The target is a DNA alkylation repair enzyme from Bacillus thermotolerans.

Target sequence: MSWLSSLIVKKSWWDTIDVLSPRIIGDMFSRNNELIDLFADQWIEDENIWLQRSAILYQLYYKDKTDEERLFRYIVRRADSKEFFVQKAIGWALRQYAKTRPESVRDFVASHDLKPLSKREALKHLK

Starting binder sequence: MSDEMEERARKLFERLRRKPENGETFTEEDVIEFIELMREFSSSDSIEVLKIILEILSIFLKSQ

This is the structural model for those sequences.
């Protein structure tokens, strides 16, 4: 269980942090909205793409409690990113939000210049 | 109780934030210790504990 489990945990740990971050961060922010201004606003401006990704994704499971203005503002801020994982985060956030507000997402994608990957993913399940 | 949580979080934060400054990398033990802190305290009512957890998370995310 020792060294092999450690190697598996190390690789899965970075992936796990990335996957769990929307749930954990989202839960903290939903209970303590002042943390959004203190952390998410700074993260979207940080040069580190994983912080940018966390700012884009923390509302992933908010459904009708999504702060749409902030979500779209963060996506616009990074819409020109060449980074694959940022483009995927934008697509994922919009695809998930489209389950709640399909017309809002459709209008947003139509009125903004998103990378092809982000646009394709955002519209994947829209008609 | 909240003071004890805050103390644990602060001690971990100070130890971990020095590692990038010293050119050190994070170990498996560092990650496990943070996950345990997060599991125990992420639902805390203490805003100060939550701030510290988010600062530590930011450190780990930057190290990827």
């Amino acid at each position: 269980m020792s060294w092999l489990s450690s190697l598996i945990v190390k690789k899965s740990w970075w992936d796990t942090i990335d996957v769990l971050s929307p749930r954990i961060i989202g839960d903290m922010f939903s209970r303590n909205n002042e943390l959004i201004d203190l952390f998410a606003d700074q993260w979207i401006e940080d040069e580190n793409i994983w912080l940018q990704r966390s700012a884009i994704l923390y509302q992933l499971y908010y459904k009708d409690k999504t702060d749409e203005e902030r979500l779209f503002r963060y996506i616009v801020r990074r819409a020109d990113s060449k980074e694959f994982f940022v483009q995927k985060a934008i697509g994922w956030a919009l695809r998930q939000y489209a389950k709640t507000r399909p017309e809002s997402v459709r209008d947003f994608v139509a009125s903004h210049d998103l990378k092809p990957l982000s646009k394709r993913e955002a519209l994947k399940h829209l008609k | 109780m909240s003071d004890e949580m805050e103390e644990r979080a602060r001690k971990l934060f100070e130890r971990l934030r020095r590692k990038p400054e010293n050119g050190e990398t994070f170990t498996e033990e560092d990650v496990i210790e943070f996950i345990e802190l997060m599991r125990e305290f992420s639902s805390s009512d203490s805003i100060e504990v939550l701030k510290i957890i988010l600062e530590i998370l930011s450190i780990f995310l930057k190290s990827q």

Every structure and every effect on binding described here is a computer prediction, not a measurement.

## Candidate 1: position 54

Q: Leu54, on the binder's third helix, nestles among the target's Met28, Phe29, Leu35, Phe39 and Trp43. What happens on mutating leucine 54 to aspartate?

A: The mutation is predicted to diminish binding, so the starting design remains the incumbent, the best so far. No reliable bound structure emerges, but burying a charge among these hydrophobic side chains is probably costly.

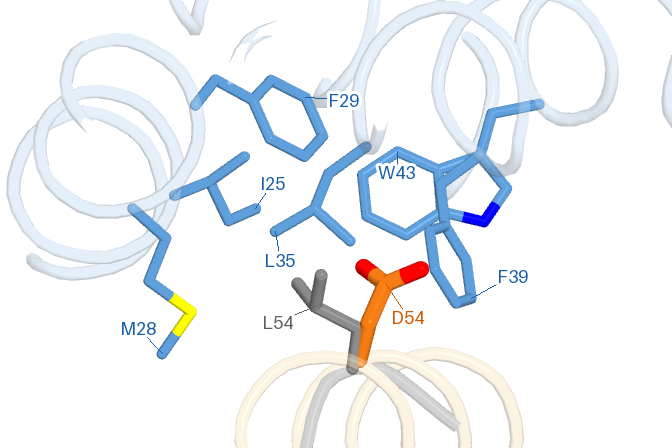
Leucine 54 to aspartate, overlaid on the incumbent's pose near target Met28, Phe39 and Trp43, with the old side chain gray, the new one orange and target residues blue. In every panel, a dashed line is a polar contact in that particular model; the text counts only contacts that most of the models share.

## Candidate 2: positions 42 and 62

Q: The binder's Ser42 touches target Met28 and shares a backbone hydrogen bond with Arg31. Its Lys62 forms a salt bridge with target Asp46 and contacts Asn48 and Leu51. What about serine 42 to methionine with lysine 62 to asparagine?

A: This pair is predicted to diminish binding and is dropped. The binder's placement becomes uncertain. Crowding by methionine or loss of the salt bridge could be responsible.

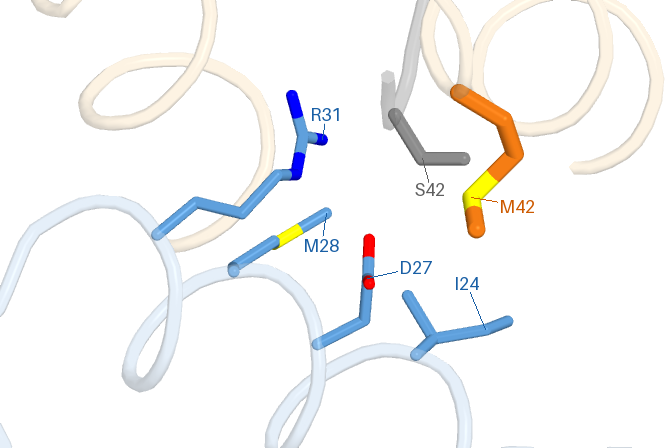
Serine 42 to methionine, beside target Met28 and Arg31.

## Candidate 3: position 28

Q: On the binder's second helix, Glu28 rests against target Lys10. How does glutamate 28 to valine fare?

A: The incumbent stays, as valine is predicted to diminish binding. There is no dependable pose to inspect, though a short, uncharged side chain would plausibly lose glutamate's attraction to the lysine.

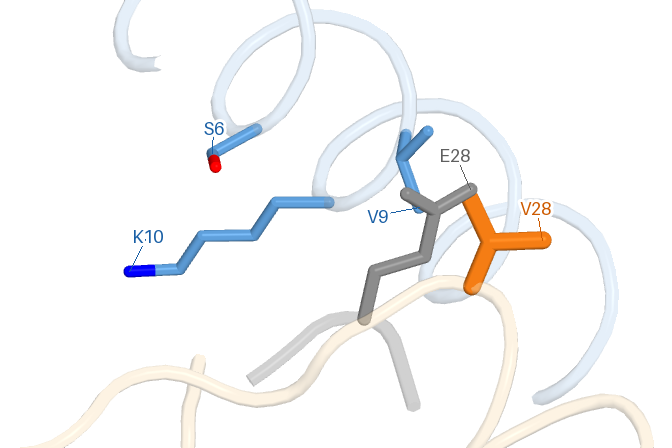
Glutamate 28 to valine, near target Val9 and Lys10.

## Candidate 4: position 58

Q: The binder's Ser58 only grazes target Trp43 and Leu51 from the third helix. What does serine 58 to glutamate do?

A: It is predicted to boost binding, and this candidate becomes the incumbent. Glu58 lies against target Phe39 and Trp43 and hydrogen bonds to the latter, while binder Lys62 loses touch with target Asn48. Glutamate likely covers aromatic surface that serine is too small to reach.

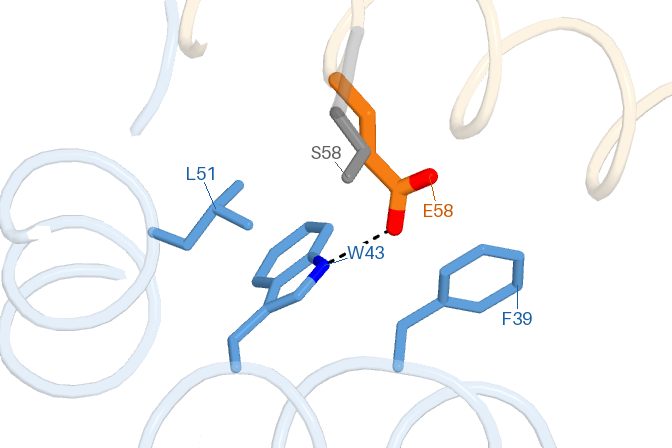
Serine 58 to glutamate, with target Phe39, Trp43 and Leu51.

## Candidate 5: position 61

Q: One helical turn along, binder Leu61 leans on target Trp50 and Leu51. What follows from leucine 61 to glutamine?

A: Predicted binding diminishes sharply, and leucine stays. The complex cannot be modelled with confidence. A polar amide is presumably a poor partner for two greasy side chains.

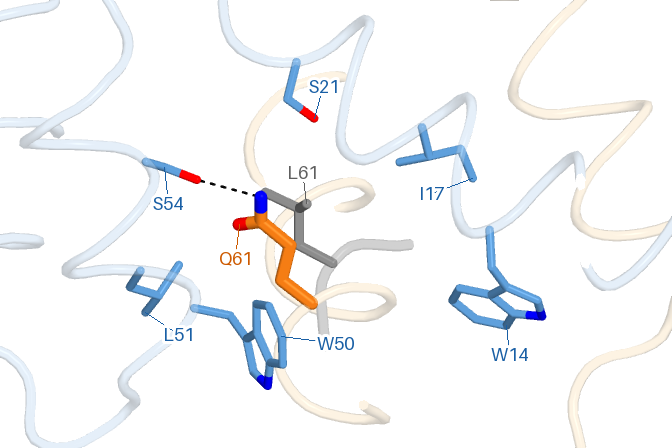
Leucine 61 to glutamine, near target Trp50 and Leu51.

## Candidate 6: position 61 again

Q: What about leucine 61 to methionine, at that same contact with target Trp50 and Leu51?

A: Predicted binding is essentially unchanged, so the incumbent stands. Met61 keeps both contacts and adds a backbone hydrogen bond with target Asn48. Set beside glutamine, this suggests that hydrophobic character matters more here than exact shape.

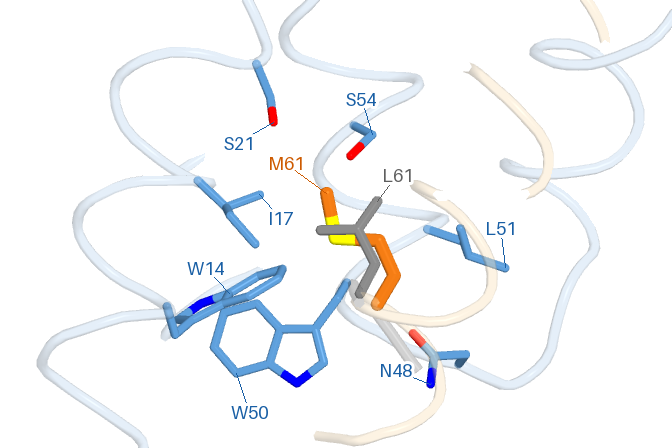
Leucine 61 to methionine, with target Asn48, Trp50 and Leu51.

## Candidate 7: positions 27 and 63

Q: Thr27, in a binder loop, has no lasting target contact, and Ser63, on the third helix, just brushes target Trp13. What comes of threonine 27 to serine with serine 63 to alanine?

A: The pair makes little predicted difference and is not kept. Neither new residue steadily engages the target, as might be expected of small changes at the periphery.

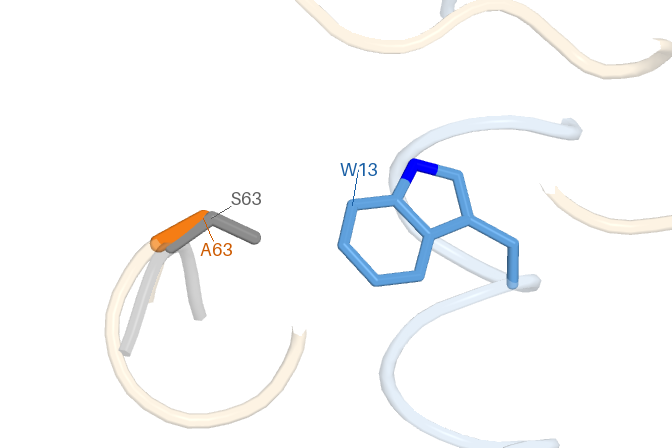
Serine 63 to alanine, near target Trp13.

## Candidate 8: positions 26 and 54

Q: The binder's loop residue Phe26 touches target Trp13, while its Leu54 occupies the hydrophobic patch around target Phe39. How do phenylalanine 26 to tyrosine and leucine 54 to glutamate fare together?

A: They are predicted to diminish binding greatly and are discarded. No trustworthy pose results. A buried charge at position 54 is the likely culprit, echoing aspartate, although tyrosine may contribute.

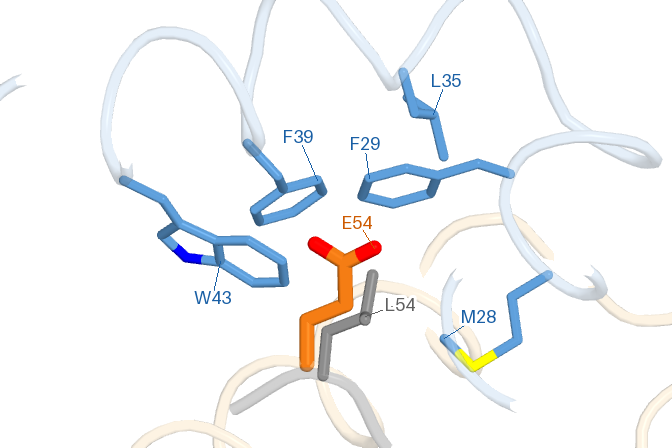
Leucine 54 to glutamate, among target Met28, Phe39 and Trp43.

## Candidate 9: position 57

Q: Leu57, on the binder's third helix, contacts target Ile25. What is the effect of leucine 57 to valine?

A: Valine is predicted to diminish binding, so leucine remains. Val57 hardly reaches Ile25. Contacts appear elsewhere, with binder Ile32, Ile35 and Leu54 meeting target Ile8, Leu4 and Ile25 respectively, but the shorter side chain probably leaves a gap they cannot offset.

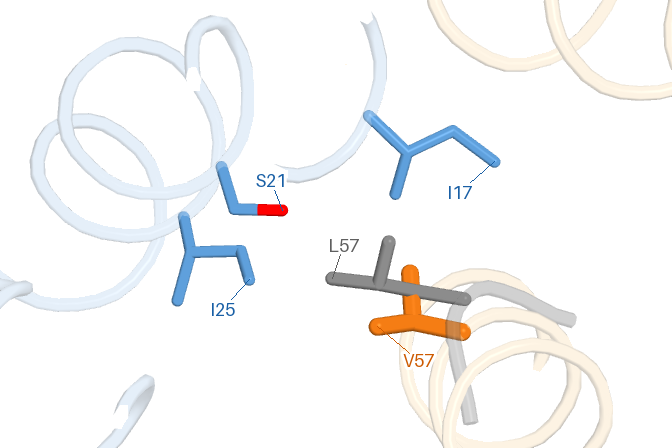
Leucine 57 to valine, facing target Ile17, Ser21 and Ile25.

## Candidate 10: positions 11 and 64

Q: Lys11, on the binder's first helix, makes no persistent target contact, and the terminal Gln64 lies against target Trp14 and Trp50. What about lysine 11 to glutamate plus glutamine 64 to arginine?

A: Modelled binding holds level, and neither mutation is adopted. Glu11 stays out of contact. Arg64 keeps target Trp50 and gains a salt bridge with Asp18 but loses Trp14, perhaps an even trade.

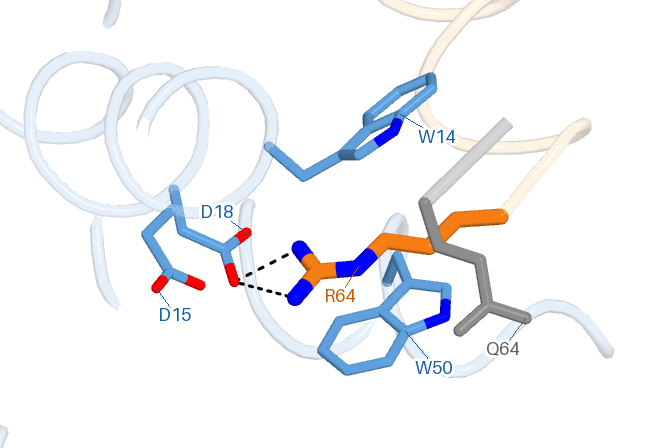
Glutamine 64 to arginine, with target Trp14, Asp18 and Trp50.

## Candidate 11: positions 34 and 50

Q: Binder Phe34 has no stable target partner, whereas Leu50, on the third helix, meets target Met28, Asn32 and Leu35. What do phenylalanine 34 to leucine and leucine 50 to glutamate do?

A: Together they are predicted to diminish binding steeply, leaving the incumbent in place. The bound arrangement is unclear. Glutamate probably suits the largely nonpolar site poorly, though replacing Phe34 might also disturb the binder's fold.

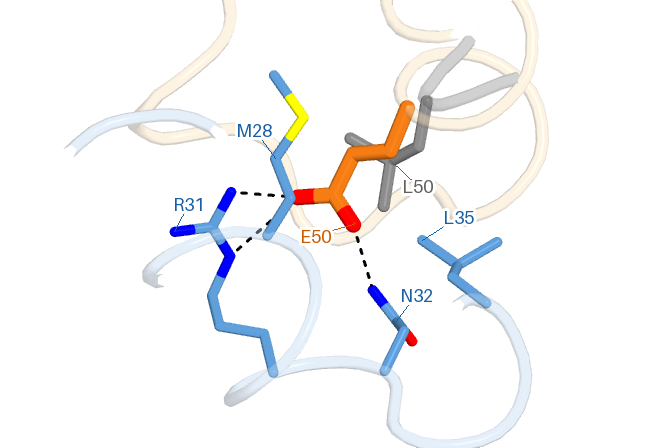
Leucine 50 to glutamate, near target Met28, Asn32 and Leu35.

## Candidate 12: a positive charge at 54

Q: Binder Leu54 sits against the target's Phe29, Phe39 and Trp43 rings, along with Met28 and Leu35. How does leucine 54 to arginine fare?

A: Binding is predicted to diminish severely, and the candidate is set aside. It yields no convincing pose. With aspartate and glutamate in mind, the patch seems to disfavor charge of either sign.

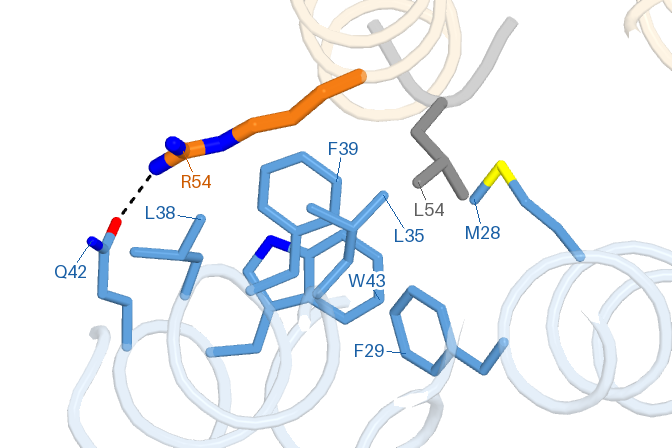
Leucine 54 to arginine, among target Phe29, Phe39 and Trp43.

## Candidate 13: positions 54 and 57

Q: With binder Leu54 in that patch and its neighbor Leu57 against target Ile25, what comes of leucine 54 to isoleucine and leucine 57 to asparagine?

A: Both leucines stay, because the pair is predicted to diminish binding heavily. The binder finds no well-defined placement. Isoleucine's branching may fit badly, asparagine may be too polar, or both.

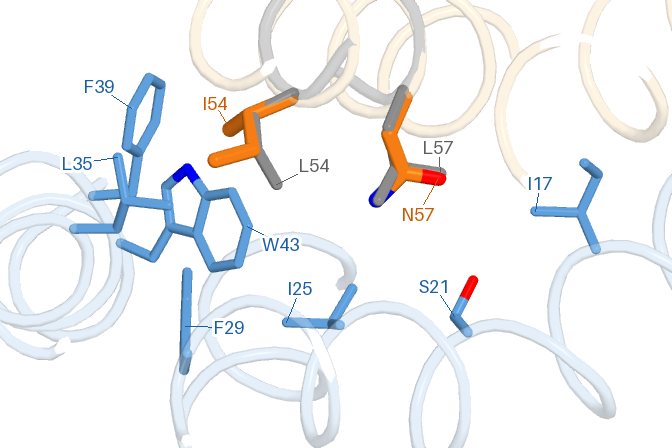
Leucine 54 to isoleucine and leucine 57 to asparagine, overlaid on the incumbent's pose near target Ile25, Phe39 and Trp43.

## Candidate 14: positions 62 and 64

Q: In the incumbent, Lys62 touches target Leu51, and Gln64 touches target Trp14 and Trp50. What about lysine 62 to arginine with glutamine 64 to arginine?

A: The combination is predicted to boost binding and becomes the incumbent. Those contacts persist, and salt bridges link Arg62 to target Asp46 and Arg64 to target Asp18. Charge pairing probably helps. Candidate 10 hints that Arg64 is not sufficient, but neither mutation is tested alone.

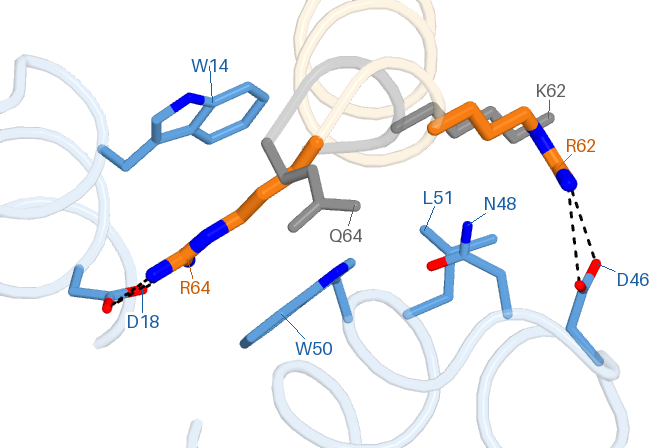
Lysine 62 to arginine and glutamine 64 to arginine, with target Asp18, Asp46 and Trp50.

## Candidate 15: positions 58 and 64

Q: Binder Glu58 contacts target Phe39 and hydrogen bonds to Trp43, while binder Arg64 pairs with target Asp18. What follows from glutamate 58 to valine and arginine 64 to glutamine?

A: Predicted binding scarcely moves, so Glu58 and Arg64 are retained. Val58 sits against target Trp43 and Leu51, Gln64 hydrogen bonds to target Trp14, and contacts shift elsewhere. The new interactions may balance the lost ones, and packing at position 58 may matter more than its hydrogen bond.

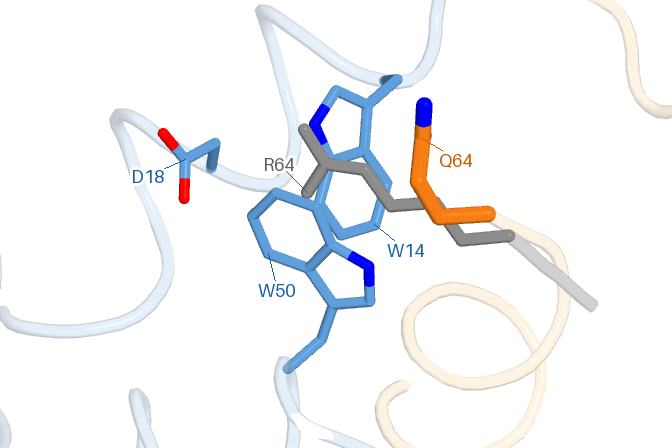
Arginine 64 to glutamine, beside target Trp14, Asp18 and Trp50.

## Candidate 16: position 63

Q: Binder Ser63 now makes only glancing contact with target Trp14. What does serine 63 to leucine do?

A: Leucine is predicted to diminish binding and is not kept. It has no consistent contact with the target, so the contacts do not explain the loss.

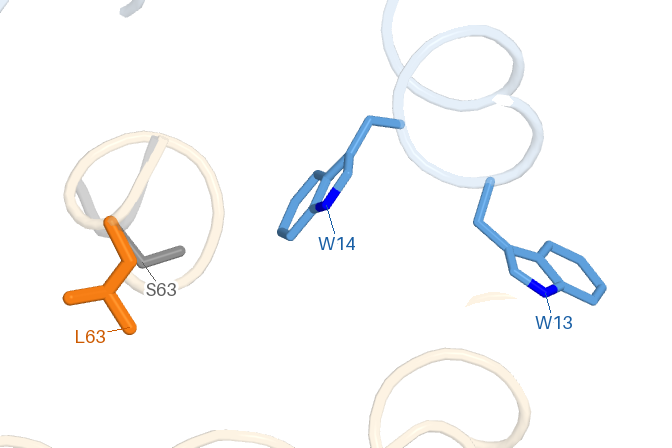
Serine 63 to leucine, near target Trp13 and Trp14.

## Candidate 17: a ring at 54

Q: Binder Leu54 still touches target Met28, Phe29, Leu35, Phe39 and Trp43. What is the effect of leucine 54 to phenylalanine?

A: The ring is predicted to diminish binding sharply, and the incumbent holds. Phe54 keeps all those partners and adds target Ile25, while binder Lys51 reaches target Leu38. Contacts alone do not account for the result, but the ring may strain a site that fits leucine closely.

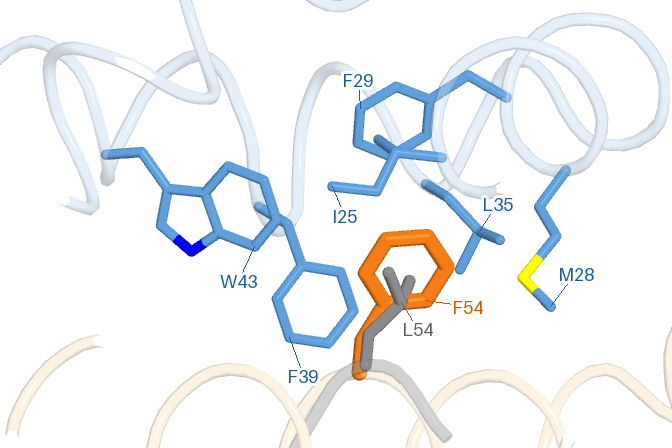
Leucine 54 to phenylalanine, among target Ile25, Phe29, Phe39 and Trp43.

## Candidate 18: a ring at 57

Q: Binder Leu57 rests on target Ile25. What is the effect of leucine 57 to phenylalanine?

A: This mutation is predicted to boost binding and joins the incumbent. Phe57 spans target Ile17, Ser21, Ile25, Trp43 and Ser54, and binder Leu54 picks up target Ile25. The ring apparently fills room that leucine leaves empty, consistent with the setback from the smaller valine.

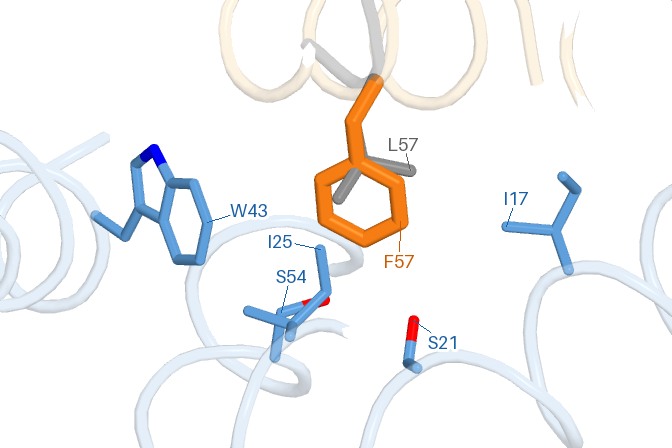
Leucine 57 to phenylalanine, with target Ile17, Ser21, Ile25, Trp43 and Ser54.

## Candidate 19: positions 31 and 39

Q: On the binder's second helix, Val31 touches target Trp13, and Arg39 has no regular target partner. What about valine 31 to glycine with arginine 39 to isoleucine?

A: The pair is predicted to boost binding, and both are kept. Gly31 only skims target Trp13, as Ile39 does target Leu20 and Ile24. Binder Ile35 trades target Leu20 for Thr16 and Ile17, binder Phe60 gains target Trp14, and binder Leu50 loses target Asn32. The helix may settle differently against the target, but neither mutation can be credited alone.

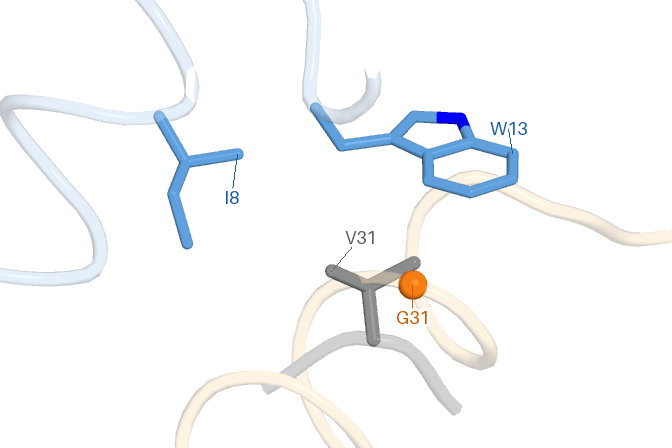
Valine 31 to glycine, near target Ile8 and Trp13.

## What this target wants

Candidate 19 is the best design overall, predicted to bind far better than the start. It carries valine 31 to glycine, arginine 39 to isoleucine, leucine 57 to phenylalanine, serine 58 to glutamate, lysine 62 to arginine and glutamine 64 to arginine.

Final binder sequence: MSDEMEERARKLFERLRRKPENGETFTEEDGIEFIELMIEFSSSDSIEVLKIILEIFEIFLRSR

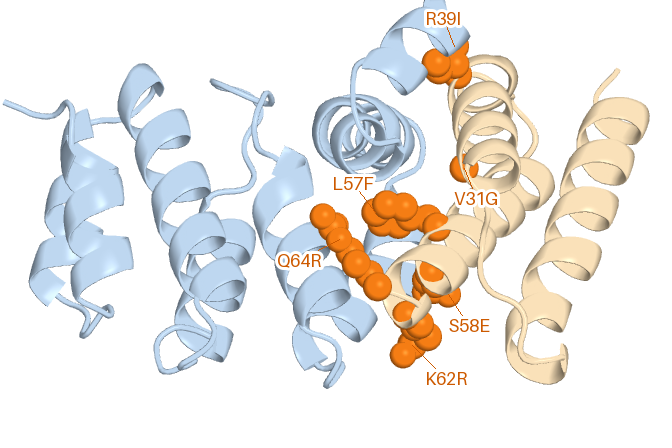
The final complex, with the target pale blue, the binder pale orange and side chains that differ from the start as orange spheres.

The predictions favor a hydrophobic face on the binder's third helix, built from positions 50, 54, 57 and 61. Leucine is preferred over every alternative tried at 54, in the patch around target Phe39 and Trp43. Position 57 benefits from the larger phenylalanine, position 61 accepts leucine or methionine, and leucine appears to suit position 50.

Around that core, they favor a side chain at 58 that packs against target Trp43, and arginines together at 62 and 64, within reach of target Asp46 and Asp18. On the binder's second helix, they favor keeping Glu28 and pairing Gly31 with Ile39.

The changes to avoid, by these predictions, are charged or polar residues on the hydrophobic face, phenylalanine at 54, a smaller side chain at 57 and leucine at 63.